# Designing a minibinder for a bacterial acetyltransferase

The target is a putative L-2,4-diaminobutyric acid acetyltransferase from Pseudoflavonifractor capillosus.

Target sequence: MENFQEYTLRNIQEQDCTLLKKMARDCGTLDVHTAYTYWVVSRFFADTSFVLCRGSEPVGYIMAIEVPEGVFIWQIGILKEYRGKGISALLISPVFEAARRRGANILLSIDEENAASNAAFRAFCQRQGLKMETCGDVKLRDAYDPTFSECEKLYCIHIE

Starting binder: QEFPFGDLSAEQLRQTMELFAKVFPSELKKKAQEFLNKEFKTLEEQKNAYKEIFEAFLKAVVEN

A model of the two together, with the target as the first chain:
Amino acid sequence: MENFQEYTLRNIQEQDCTLLKKMARDCGTLDVHTAYTYWVVSRFFADTSFVLCRGSEPVGYIMAIEVPEGVFIWQIGILKEYRGKGISALLISPVFEAARRRGANILLSIDEENAASNAAFRAFCQRQGLKMETCGDVKLRDAYDPTFSECEKLYCIHIE
Amino acid sequence: QEFPFGDLSAEQLRQTMELFAKVFPSELKKKAQEFLNKEFKTLEEQKNAYKEIFEAFLKAVVEN
Repeated sequence: MENFQEYTLRNIQEQDCTLLKKMARDCGTLDVHTAYTYWVVSRFFADTSFVLCRGSEPVGYIMAIEVPEGVFIWQIGILKEYRGKGISALLISPVFEAARRRGANILLSIDEENAASNAAFRAFCQRQGLKMETCGDVKLRDAYDPTFSECEKLYCIHIE
Repeated sequence: QEFPFGDLSAEQLRQTMELFAKVFPSELKKKAQEFLNKEFKTLEEQKNAYKEIFEAFLKAVVEN
């Protein structure tokens, strides 16, 4: 296990929108969205979203959105040089704790192209004795963007 | 308080709707689907439709 004492965690702040976009790009494995998208998360969902730092250097983030159905985990990213060290748990755990305090489930859709994130969530759930269960589908189409077609499994993790 | 989304292009409005609709409650998902299927005659019309849907979403999540 990595020495977790070298890492600090903080909630996202409204001014982090450009940092989040940069980290999404630098991860190389994530979709990079508009600055508006990151601003919305930073402005309205900061309580469930976090940045992980090593010293003063941001090394990872998690964006989670509280909705009536639960806490939806949208993106998790860790810069390449920090992967494989088990530090994703430092980002996942506070989101699960936020959901627990709210009496809410965790929701996510799994992007098959992001195997590292999928593995991190499955490992975290196994360690905590939690199960990921399918609870529906995300099915969306955009008539004016033929490259966009979403038909993903929606997973629910029941938190006590 | 409101993000000045007037800077978003028609394409960016569609991309943002695609992203947030994933997390919308079922009723708003239907409205998002209608938005994504609609041909807007002006950017102003599109912005107004987007604003209506997104404000309903924020109201649903902030009221918790």

Every structure and binding change here is computed, not measured.

## The binder's first helix and its surroundings

Trial 1 changes the starting binder's glutamine 15 to tyrosine and alanine 21 to tryptophan. In this helix, Gln15 has no steady partner and Ala21 rests against the target's Leu140. The pair makes a far poorer predicted binder, with no reliable placement on the target. Tryptophan may overfill alanine's space, though tyrosine could also be responsible.

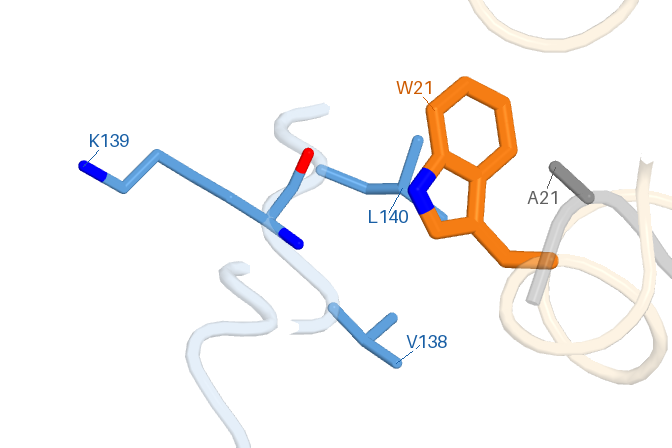
Alanine 21 to tryptophan, overlaid on the earlier pose near Val138, Lys139 and Leu140, with the old side chain gray, the new orange and the target blue. Throughout, dashed lines are the polar contacts of just the one model drawn; some don't hold up in repeat predictions, and the text doesn't count them.

Trial 2 changes glutamine 1 to methionine, glutamate 18 to arginine and leucine 19 to glutamate. Gln1 grazes the target's Trp39, Glu18 sits near its negatively charged Asp142 and Asp145, and Leu19 touches its His33 and Trp74. In the model, the changes seem to help. Met1 meets the target's Phe44, Arg18 forms a salt bridge with Asp142, and Glu19 hydrogen-bonds to Thr34 and Thr37. Relieving repulsion and pairing polar groups could both contribute. This becomes the reference, the best design so far and the basis for subsequent substitutions.

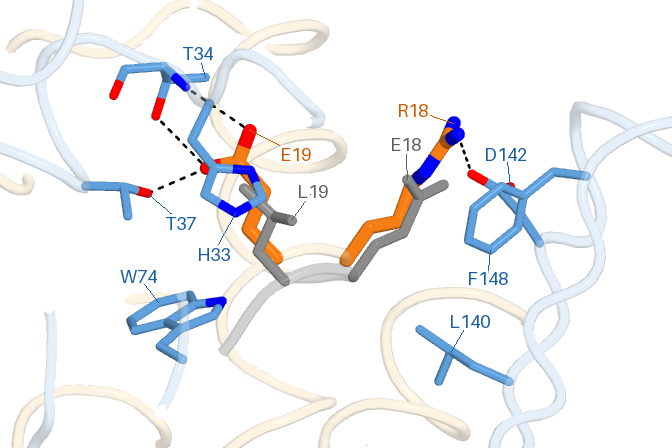
Glutamate 18 to arginine and leucine 19 to glutamate, with the target's His33, Thr34, Thr37 and Asp142.

Trial 3 changes proline 4 to glutamate, glutamate 19 to aspartate and phenylalanine 20 to serine. Pro4 touches the target's Tyr36 and Trp39, Glu19 bonds to its threonines, and Phe20 lies against Thr37, Val40 and Trp74. With these substitutions, predicted recognition continues about unaltered. Glu4 loses contact and Ser20 keeps only Trp74, but Asp19 bonds to His33, Thr37 and the Thr34 backbone, perhaps compensating. The reference stays.

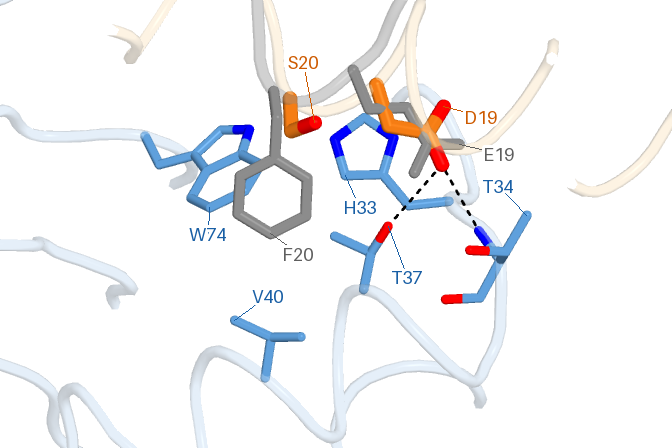
Glutamate 19 to aspartate and phenylalanine 20 to serine, near the target's His33, Thr37 and Trp74.

Trial 4 changes phenylalanine 20 to methionine, proline 25 to asparagine and phenylalanine 57 to valine. The old residues touch the target's Trp74 patch, Pro68 and Phe45, respectively. The variant is a worse predicted binder than the reference. Met20 keeps only Trp74, Asn25 shifts to Glu69, and Val57 hardly reaches Phe45. Since serine was tolerated at 20, the other substitutions may matter more.

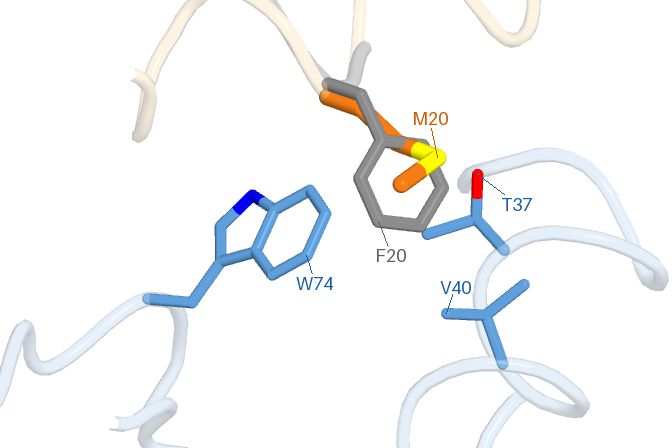
Phenylalanine 20 to methionine, beside the target's Thr37, Val40 and Trp74.

Trial 5 changes lysine 22 to isoleucine and valine 23 to tryptophan. Lys22 touches the target's Val138 and pairs with Glu152, while Val23 nestles against Ile65, Phe72 and Trp74. Compared with the reference, this produces looser modelled binding. Ile22 cannot form the salt bridge, Trp23 shifts toward the target's Val67 and Leu154, and the binder's Glu19 lets go of Thr34. The extra bulk may disturb the helix's seating.

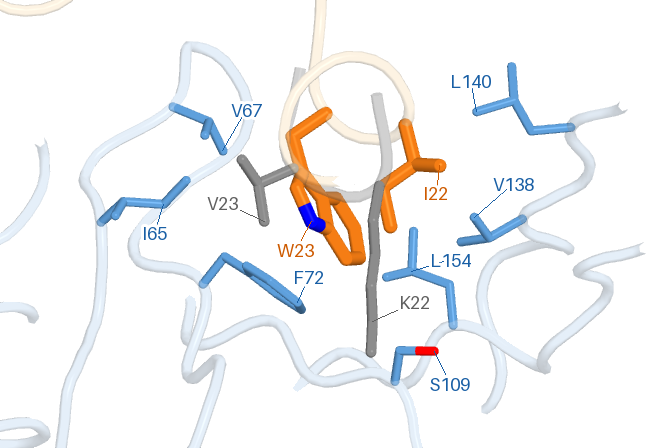
Lysine 22 to isoleucine and valine 23 to tryptophan, near the target's Val67, Phe72, Val138 and Leu154.

Trial 6 changes leucine 8 to valine and lysine 22 to histidine, residues that contact the target's Tyr36 and its Val138 and Glu152, respectively. Afterward, predicted affinity is about the same, and the reference stays. Val8 loses Tyr36, while His22 touches Phe72 and Val138 and hydrogen-bonds to Ser109 and Glu150, plausibly replacing the salt bridge.

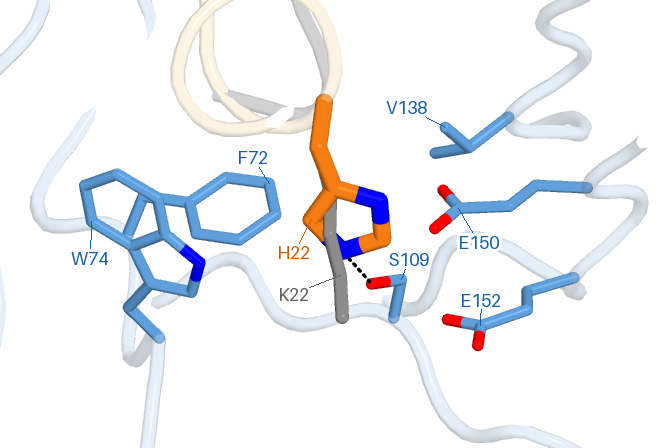
Lysine 22 to histidine, near the target's Ser109, Val138, Glu150 and Glu152.

## Around the target's Thr37 and Trp74

Trial 7 changes arginine 14 to leucine, phenylalanine 20 to threonine and leucine 58 to phenylalanine. Arg14 pairs with the target's Asp142, Phe20 covers the Trp74 patch, and Leu58 touches Phe44. Relative to the reference, these make a much poorer predicted binder, with no dependable pose. Losing the positive charge is one possible cause among several.

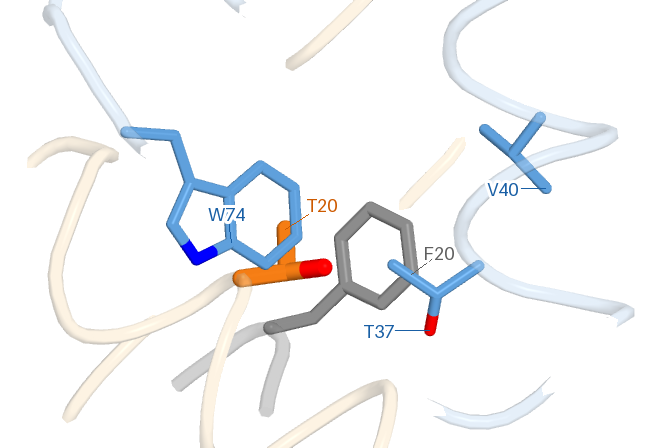
Phenylalanine 20 to threonine, overlaid on the earlier pose beside the target's Thr37, Val40 and Trp74.

Trial 8 changes glutamate 19 to aspartate, valine 23 to alanine and glutamine 33 to leucine. Glu19 bonds to the target's threonines, Val23 fits against Ile65, Phe72 and Trp74, and Gln33, in the second helix, bonds to the Arg141 backbone. The changes seem to hurt predicted binding. Asp19 retains hydrogen bonds, but Ala23 loses Ile65 and Leu33 loses the backbone bond. Aspartate was tolerated earlier, so those losses look likelier causes.

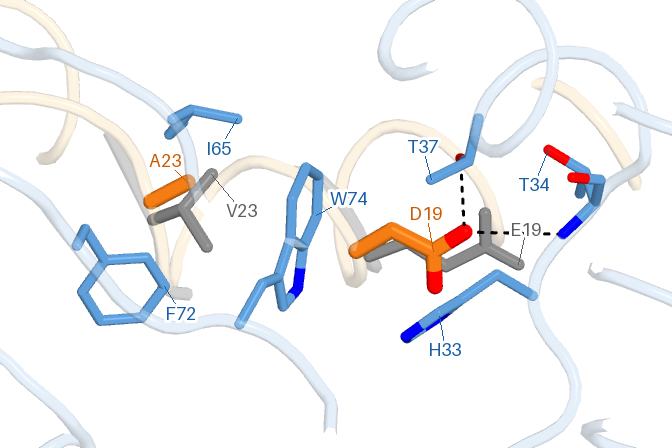
Glutamate 19 to aspartate and valine 23 to alanine, near the target's Thr37, Ile65, Phe72 and Trp74.

Trial 9 changes arginine 14 to lysine and phenylalanine 20 to proline, the partners of the target's Asp142 and Trp74 patch. With both in place, predicted recognition deteriorates sharply, and no convincing complex emerges. Lysine preserves the charge, so suspicion falls on proline, which lacks the backbone hydrogen a helix needs.

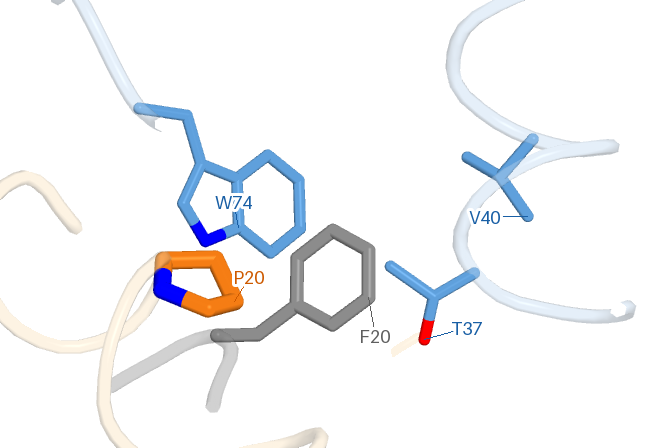
Phenylalanine 20 to proline, with the target's Thr37, Val40 and Trp74.

Trial 10 changes only phenylalanine 20 to arginine, against the target's Thr37, Val40 and Trp74. The variant is a far worse predicted binder than the reference and finds no settled pose. Burying a charge on this largely nonpolar patch is probably costly.

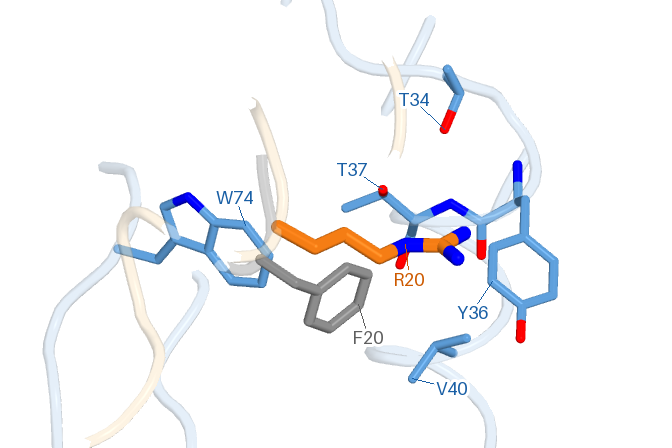
Phenylalanine 20 to arginine, overlaid on the earlier pose near the target's Thr37, Val40 and Trp74.

Trial 11 changes glutamate 19 to threonine, glutamate 39 to leucine and phenylalanine 57 to tyrosine. Glu19 bonds to the target's Thr34 and Thr37, Glu39 brushes Tyr144, and Phe57 rests on Phe45. Together they produce much looser modelled binding. Thr19 bonds to His33 but neither threonine, and Tyr57 only skims Phe45 and Ile65. These losses may outweigh Leu39's new packing against Ala143 and Tyr144.

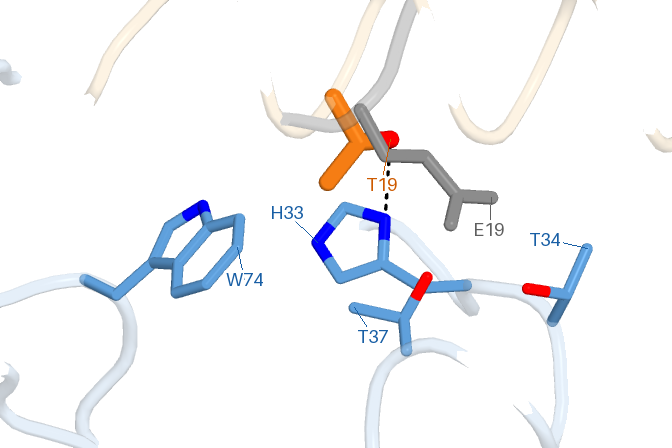
Glutamate 19 to threonine, near the target's His33, Thr34, Thr37 and Trp74.

## The target's Tyr36 face and Asp142 loop

Trial 12 changes leucine 8 to tryptophan and glutamine 33 to tryptophan. Leu8 touches the target's Tyr36, and Gln33 bonds to its Arg141 backbone. Afterward, computed affinity is about the same, so the reference stays. Trp8 keeps Tyr36, while Trp33 merely grazes Arg141, suggesting that the backbone bond is dispensable.

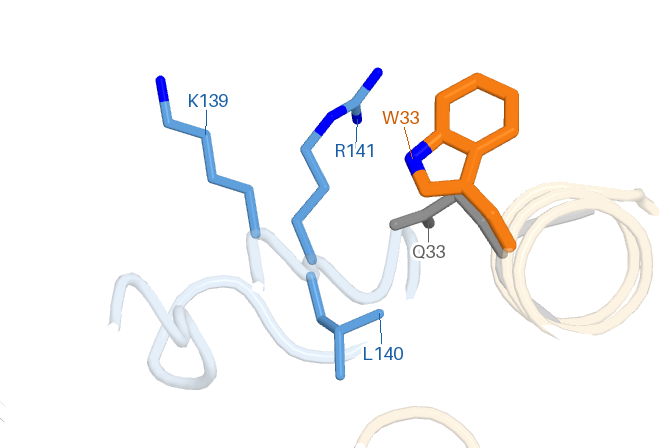
Glutamine 33 to tryptophan, beside the target's Lys139, Leu140 and Arg141.

Trial 13 changes arginine 14 to lysine and tyrosine 50 to phenylalanine. Arg14 contacts the target's Asp142 and Tyr144, and Tyr50, in the third helix, lies against Tyr36. The pair makes a better predicted binder and becomes the reference. Lys14 keeps the salt bridge, Phe50 keeps Tyr36, and the binder's Met1 and Phe3 gain contacts around Tyr36. Removing the hydroxyl may suit this aromatic face, though neither substitution is tested alone.

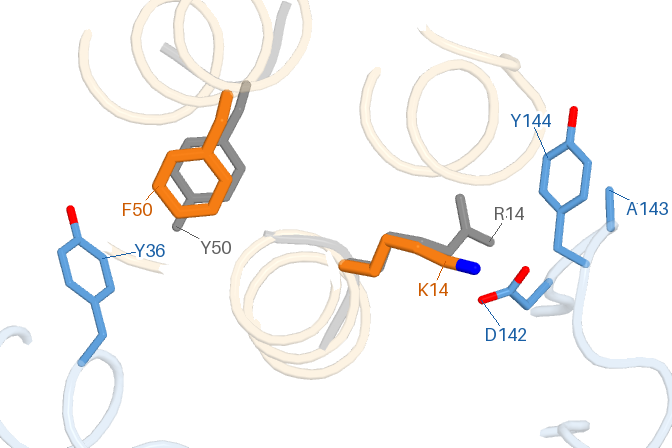
Arginine 14 to lysine and tyrosine 50 to phenylalanine, with the target's Tyr36, Asp142 and Tyr144.

Trial 14 changes glutamine 12 to glutamate, at a first-helix position that scarcely reaches the target's Thr34. The change seems to help predicted binding and is carried into the reference. Glu12 remains just as peripheral, so the contacts do not explain the gain.

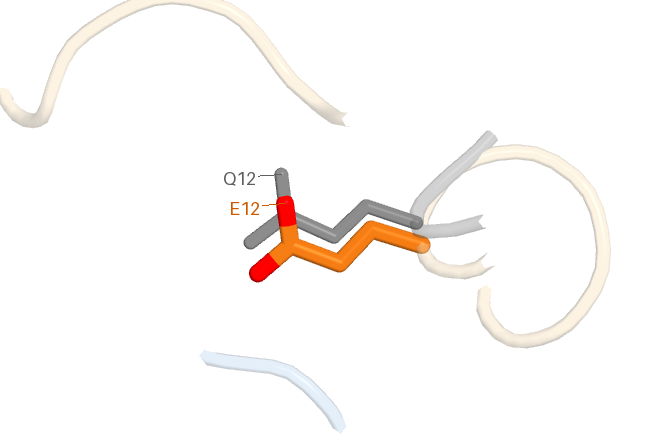
Glutamine 12 to glutamate, with no target residue close enough to draw.

Trial 15 changes lysine 14 to arginine, phenylalanine 20 to leucine and valine 62 to lysine. These positions meet the target's Asp142, Trp74 patch and Phe44, respectively. With all three changed, modelled recognition continues essentially unaltered, and the reference stays. Arg14 keeps the salt bridge and regains Tyr144, Leu20 touches only Trp74, and Lys62 loses contact. Position 20 apparently can manage without a ring.

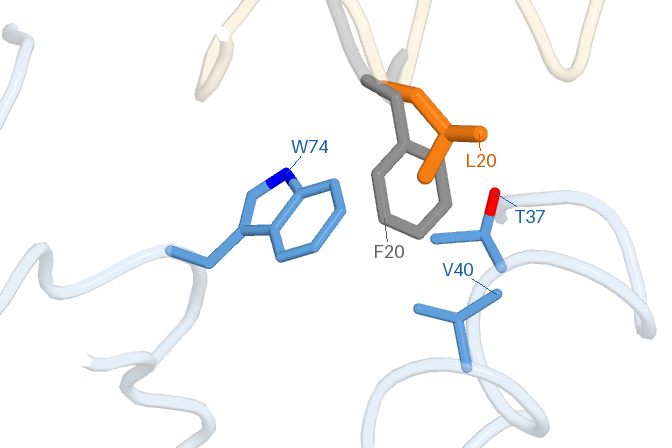
Phenylalanine 20 to leucine, beside the target's Thr37, Val40 and Trp74.

## The binder's N-terminal loop

Trial 16 changes phenylalanine 5 to methionine, where the ring lies against the target's Cys17 and Thr18. The variant is a worse predicted binder than the reference. Met5 only brushes Tyr36, and the binder's Met1 and Phe3 both lose the target's Trp39. The ring probably helps position the whole loop.

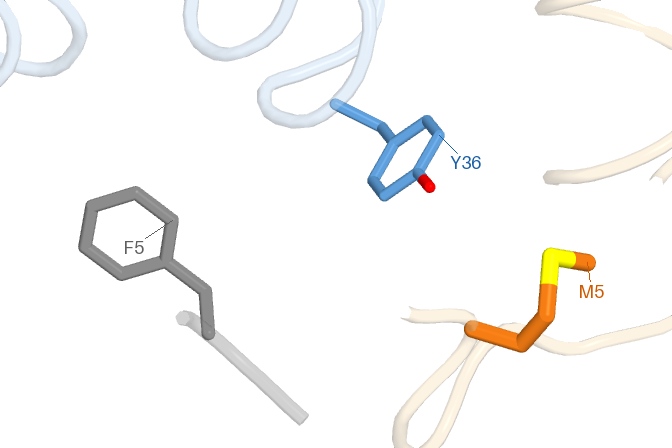
Phenylalanine 5 to methionine near the target's Tyr36, with the old binder overlaid on the new pose.

Trial 17 changes leucine 8 to lysine, beside the target's Tyr36. This produces far looser predicted binding, with no trustworthy pose. Valine and tryptophan were both tolerated in combinations, so charge is a likelier problem than size.

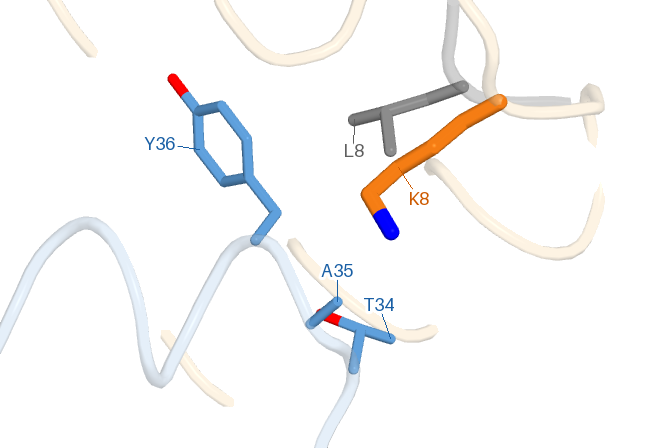
Leucine 8 to lysine, overlaid on the earlier pose near the target's Thr34, Ala35 and Tyr36.

## What this target wants

The best design comes from trial 14, carrying Met1, Glu12, Lys14, Arg18, Glu19 and Phe50. It is predicted to bind far better than the start, with a confidently modelled interface.

Final binder: MEFPFGDLSAEELKQTMREFAKVFPSELKKKAQEFLNKEFKTLEEQKNAFKEIFEAFLKAVVEN

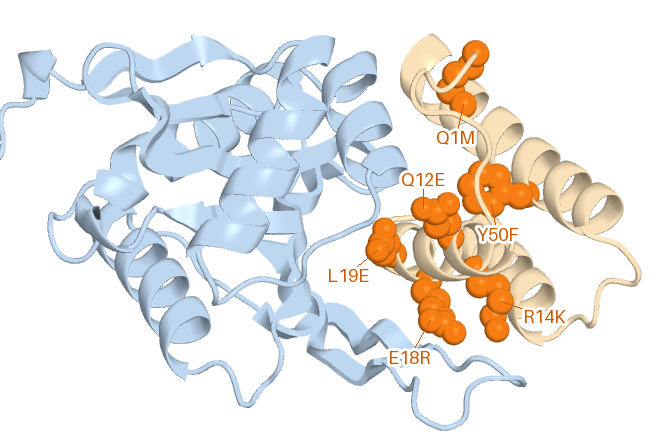
The final complex, with the target pale blue, the binder pale orange and side chains that differ from the start as orange spheres.

The predictions favor positive charges at binder positions 14 and 18, facing the target's Asp142 and Asp145, and an acidic residue at 19 to bond with His33, Thr34 and Thr37. Position 22 suits lysine or histidine, which can reach the target's glutamates.

Around these, they favor nonpolar packing: the binder's Phe5 on the target's Cys17 and Thr18, Leu8 and Phe50 on Tyr36, Val23 on Ile65, Phe72 and Trp74, and Phe57 on Phe45. Phe20 covers the Trp74 patch, although leucine and serine are tolerated in combinations.

The clearest things to avoid are lysine at binder position 8, arginine at 20 and methionine at 5, each unfavorable alone. With less certainty, the predictions also discourage proline at 20, tryptophan at 21, resizing Val23 and replacing Phe57.